# Substitutions in a minibinder against a nickel superoxide dismutase

A phenylalanine on a target helix, contacted by two neighbouring binder side chains, marked the site studied here. The target was the nickel superoxide dismutase from the Microgenomates group, and the binder was a helical protein of 68 residues. All structures and binding outcomes below were predicted by computer, not measured.

Target sequence: MNILRMVDGVFAPRIVWAHCDVPCGIYKRDAMETAAETVVKMVEKLINSPEVDEEDKQSPLNFHNNMTRYVVVKDQHAEICKREALILWTDFFKEEHIENYPDLHDKVWKITKLCSDCKREVNADKANELLKQVRVLGDILEASQKSAK

Starting binder sequence: NHDDEREMIQQAINIVQIMISEAFLRRRKVLKQGDSEENKETIKALDYLIHMLADMLQELLQMERQLQ

On the binder's first helix, Phe24 and Leu25 met that phenylalanine, target Phe63, with Phe24 also reaching target Leu46, Met67, Val71 and Val122. The second helix ran past target Val72, Asp75 and Lys119 to Glu121. Each variant carried one binder substitution and was compared with the template, the best design up to that point.

## 1. Methionine 56 to leucine

Met56, on the second helix, had no steady contact with the target. The variant was level with the template by the score and was not kept. The pose shifted, but leucine likewise formed no lasting contact, which probably explains the tolerance.

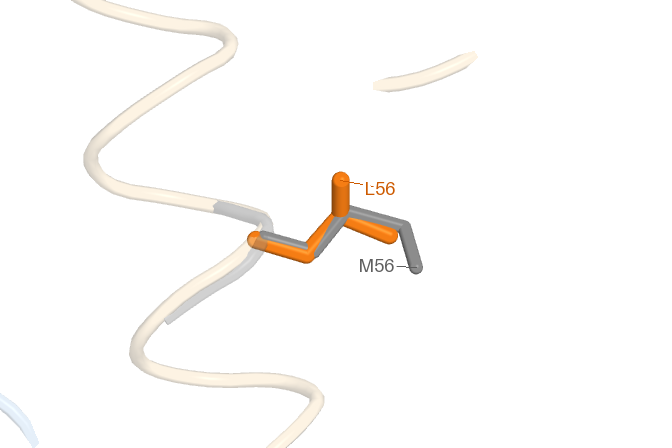
Methionine 56 to leucine, with old side chain gray, new orange and target residues blue, though none is close enough to appear here. Here and below, any dashes link polar atoms that lie close in one sampled model; the description keeps to bonds found in a majority of the models.

## 2. Aspartate 47 to alanine

Asp47, on the second helix, lay against target Glu121. By the score, alanine was inferior. No reliable pose emerged, suggesting that the carboxylate contributed something despite its acidic neighbour.

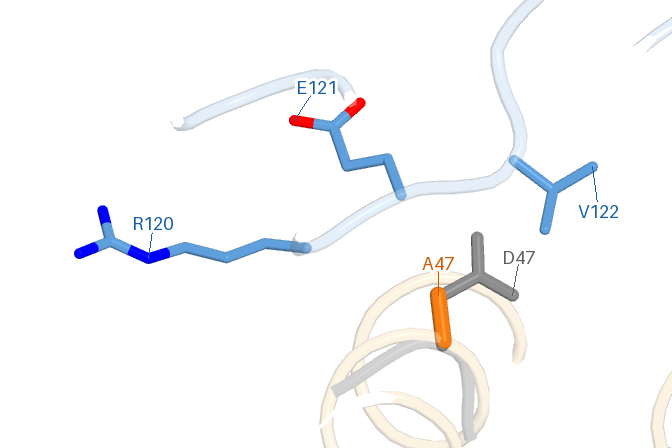
Aspartate 47 to alanine, overlaid on the template pose beside target Arg120, Glu121 and Val122.

## 3. Glutamate 59 to valine

Glu59, on the second helix, only grazed target Val10. The score did not separate this variant from the template, which stayed. Valine found no steady partner, and binder Ile20 left target Thr68. Position 59 appeared too peripheral to matter much.

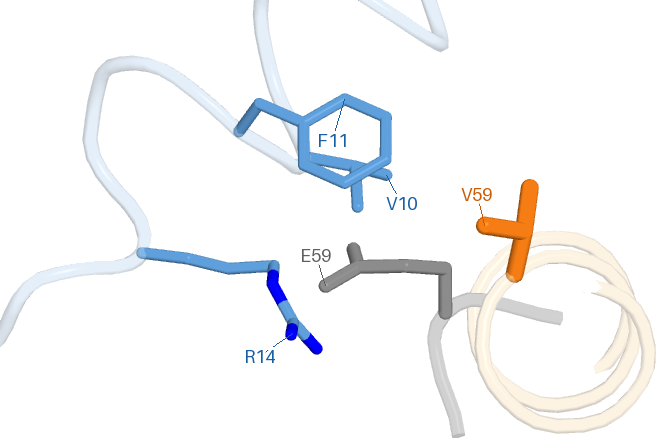
Glutamate 59 to valine, with target Val10, Phe11 and Arg14.

## 4. Aspartate 47 to glutamate

This substitution lengthened the acidic side chain resting on target Glu121 by one methylene. The result was inferior by the score. The binder could not be placed with confidence, so negative charge alone seemed insufficient here.

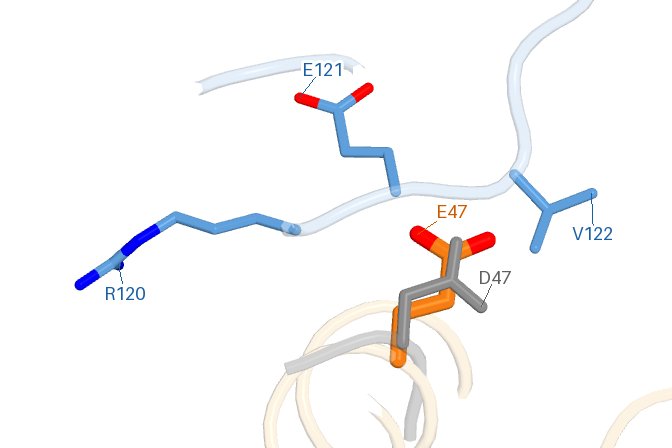
Aspartate 47 to glutamate, with target Arg120, Glu121 and Val122.

## 5. Arginine 28 to methionine

Arg28, on the first helix, hydrogen-bonded to the backbone of target loop residues Ser49 and Pro50 and leaned on Ser49. Methionine proved inferior by the score, and its pose was uncertain. Although similarly long and flexible, it cannot donate hydrogen bonds to backbone carbonyls, a likely cause of the decline.

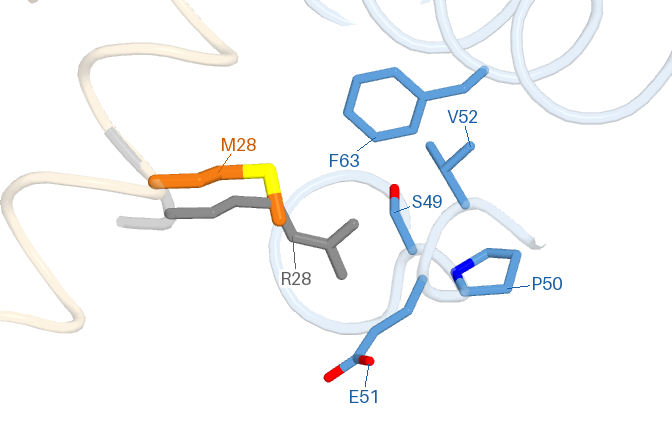
Arginine 28 to methionine, with target Ser49, Pro50, Glu51, Val52 and Phe63.

## 6. Aspartate 47 to serine

A small hydroxyl side chain replaced the aspartate adjoining target Glu121. The score rated the variant inferior. No dependable pose was obtained; polarity alone apparently could not stand in for the carboxylate.

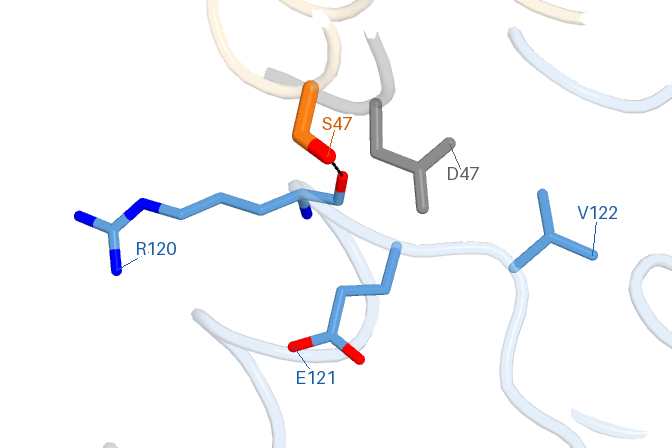
Aspartate 47 to serine, with target Arg120, Glu121 and Val122.

## 7. Aspartate 55 to arginine

Asp55, on the second helix, sat close to the like charge of target Asp75. The variant was superior by the score and became the template. Arginine only brushed Asp75, so relief of repulsion was a likelier reason than direct pairing. Binder His51 gained a hydrogen bond to the target Lys119 backbone and binder Gln58 one to Asp75, while binder Ile20 lost contact with target Thr68.

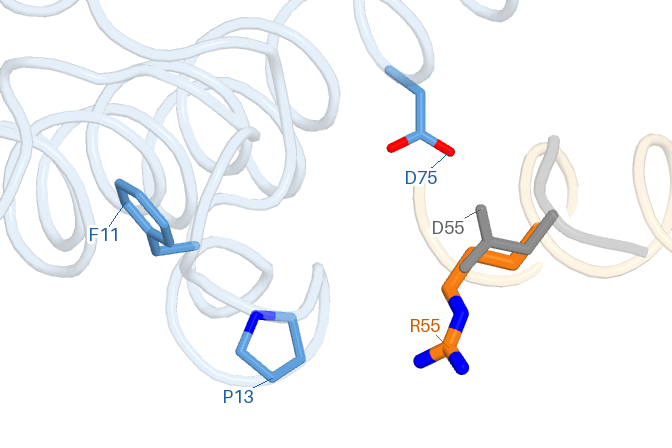
Aspartate 55 to arginine, with target Phe11, Pro13 and Asp75.

## 8. Glutamine 17 to lysine

In the template, Gln17 on the first helix rested against target His64. Lysine was comparable by the score and was not adopted. It touched target His64 and Thr68 and formed a backbone hydrogen bond with His64. Binder Ser21 also bonded to His64, but binder Gln58 lost its bond to target Asp75, so gains and losses may have cancelled.

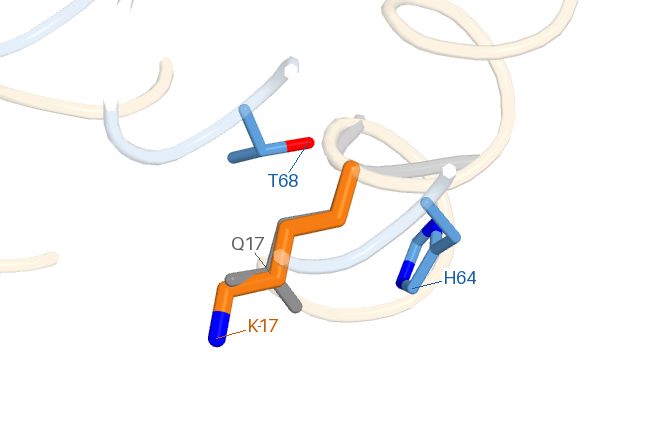
Glutamine 17 to lysine, with target His64 and Thr68.

## 9. Isoleucine 18 to threonine

Ile18, on the first helix, made only marginal contact with target His64. Threonine was inferior by the score. Its own contact was equally faint, but binder Arg27 lost its packing on target Val122, and binder Asp47 its hydrogen bond to that residue's backbone. The local contacts did not explain these distant losses.

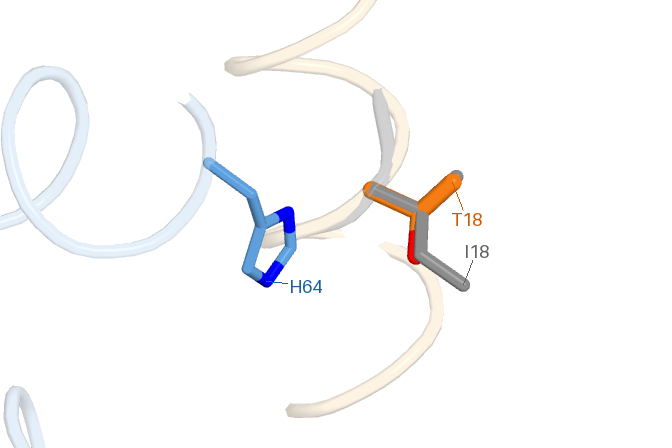
Isoleucine 18 to threonine, with target His64.

## 10. Aspartate 47 to asparagine

In the current template, Asp47 both touched target Glu121 and hydrogen-bonded to the target Val122 backbone. Its neutral amide counterpart was far inferior by the score, with no trustworthy pose. Taken with alanine, glutamate and serine, this suggested that the position needed both the charge and the short reach of aspartate.

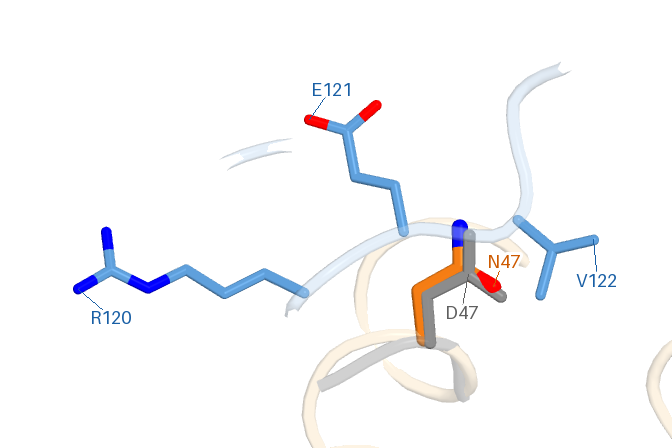
Aspartate 47 to asparagine, overlaid on the template pose beside target Arg120, Glu121 and Val122.

## 11. Glutamine 58 to methionine

Gln58, on the second helix, contacted target Val72 and hydrogen-bonded to target Asp75. By the score, methionine was superior, and it was carried forward. It lay against both residues, binder Arg55 formed a salt bridge with Asp75, and binder Ile20 returned to target Thr68. A flexible nonpolar chain plausibly suited Val72 while leaving Asp75 free for the arginine.

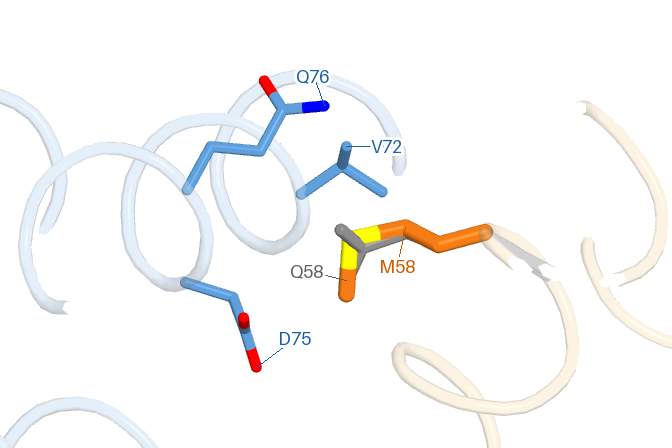
Glutamine 58 to methionine, with target Val72, Asp75 and Gln76.

## 12. Methionine 58 to phenylalanine

An aromatic ring replaced the methionine lying across target Val72 and Asp75. This variant was far inferior by the score and lacked a reliable pose. The rigid ring was probably too bulky for a space that accepted slender glutamine and methionine.

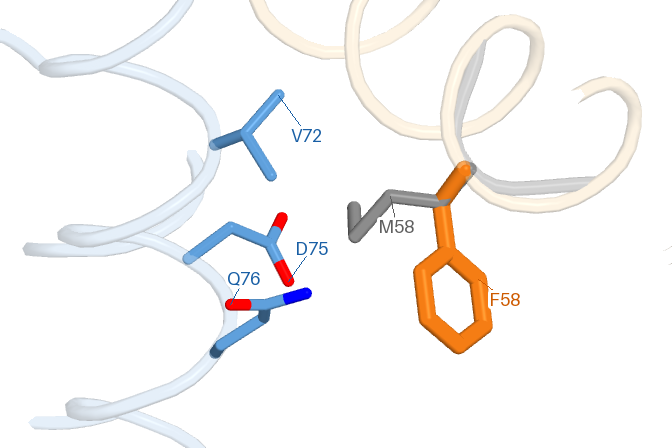
Methionine 58 to phenylalanine, overlaid on the template pose beside target Val72, Asp75 and Gln76.

## 13. Serine 21 to glycine

Ser21, on the first helix, pressed against target His64. Glycine was far superior by the score and entered the template. It scarcely touched target Phe63 and His64, but binder Ile18 now packed against His64, binder Glu22 hydrogen-bonded to it, and binder Leu25 reached target Val52. Binder Arg28 gave up its packing on target Ser49 and its bond to Pro50, and binder Ala54 left target Val71. Glycine usually destabilizes helices, but here removing the side chain may have let the helix settle more snugly around His64.

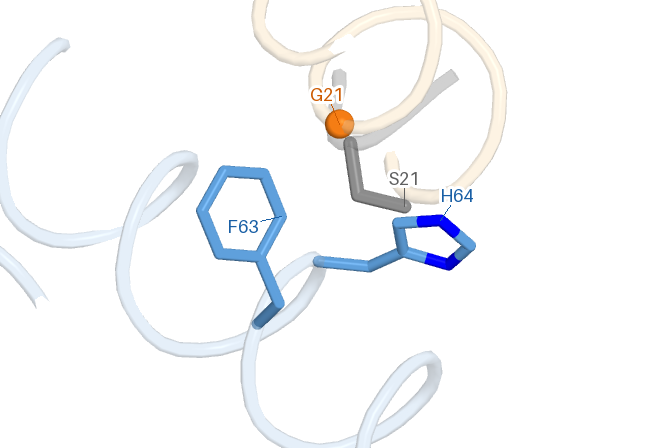
Serine 21 to glycine, with target Phe63 and His64.

## 14. Leucine 25 to aspartate

Leu25, on the first helix, contacted target Val52 and Phe63. The score judged aspartate far inferior. The pose became uncertain, consistent with the cost of placing a charge against nonpolar side chains.

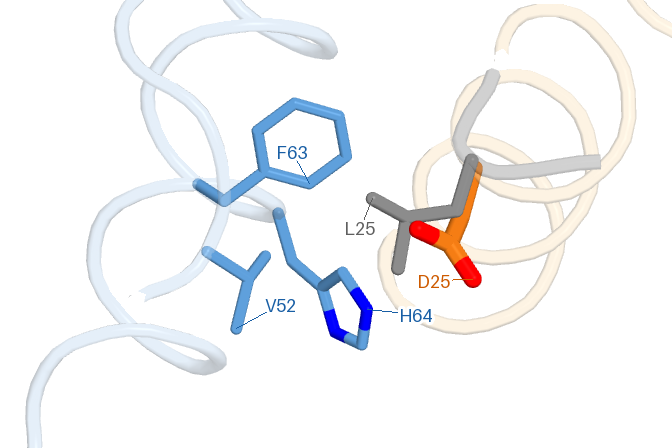
Leucine 25 to aspartate, with target Val52, Phe63 and His64.

## 15. Arginine 27 to leucine

Arg27, on the first helix, lay on target Val122 and hydrogen-bonded to its backbone. The variant was far inferior by the score. Leucine kept the packing but not the bond, and binder Asp47 now sat near the like charge of target Glu121. Binder Phe24, Leu25 and His51 lost packing on target Phe63, Val52 and Lys119, respectively. The arginine may have both anchored this loop and offset the two acids.

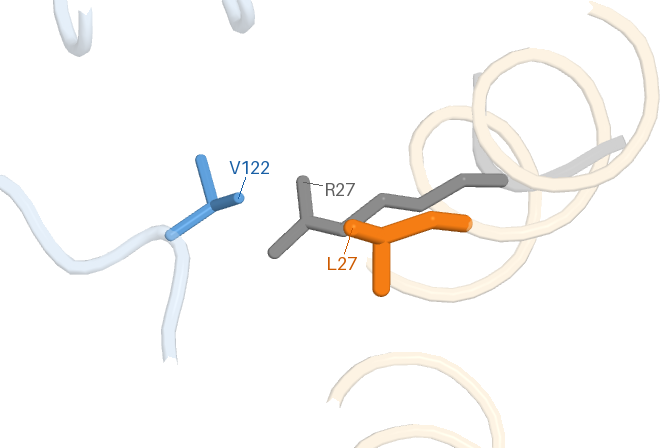
Arginine 27 to leucine, with target Val122.

## 16. Threonine 42 to isoleucine

Thr42, on the second helix, had no persistent target contact. The score was essentially unchanged, and the template was retained. Isoleucine also stayed clear of the target, presumably leaving the interface undisturbed.

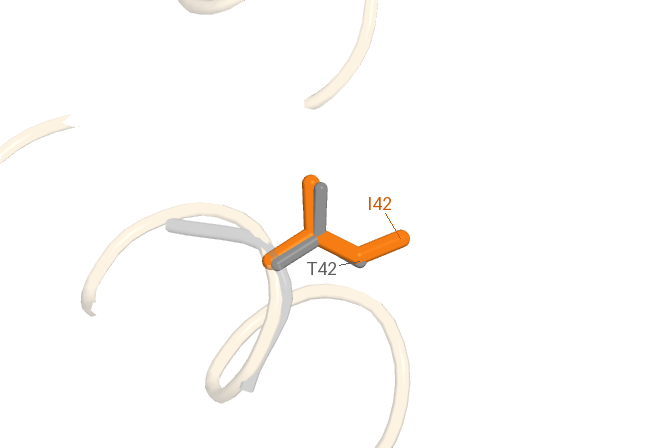
Threonine 42 to isoleucine, with no target residue near enough to be drawn.

## The final design

The best design was variant 13, combining aspartate 55 to arginine, glutamine 58 to methionine and serine 21 to glycine. It was far superior to the starting binder by the score, and its interface was predicted with confidence.

Final binder sequence: NHDDEREMIQQAINIVQIMIGEAFLRRRKVLKQGDSEENKETIKALDYLIHMLARMLMELLQMERQLQ

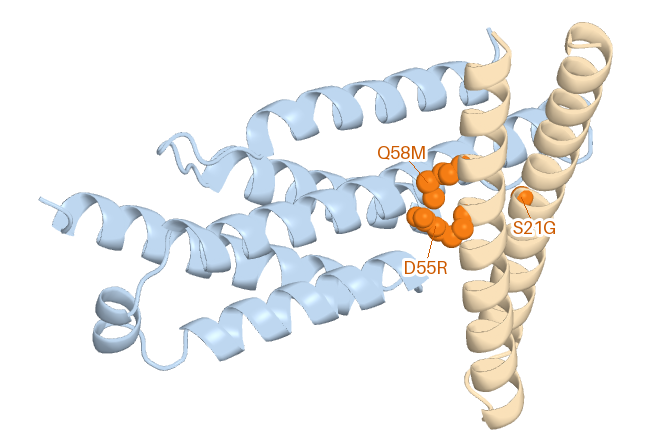
The final complex, with the target pale blue, the binder pale orange and the substituted side chains as orange spheres.

## What the predictions favored

The predictions favored a nonpolar centre, with binder Phe24 and Leu25 around target Phe63, and no side chain at binder position 21 beside target His64. Position 58 did best with flexible methionine, which in the final model touched target Phe11, Val72, Asp75 and Gln76. Binder Ile13, Leu57 and Leu61 extended the packing to target Leu4, Val7 and Phe11, although these positions, like Phe24, were never varied.

Around this centre, the models preferred arginines at binder positions 27 and 28 to bond with the target backbone, aspartate at 47, isoleucine at 18 and arginine at 55 opposite target Asp75. The substitutions tried at 17, 42, 56 and 59 made little difference. The predictions argued against an acid at 25 or 55, an aromatic ring at 58, nonpolar replacements for Arg27 or Arg28, and even close analogues of Asp47.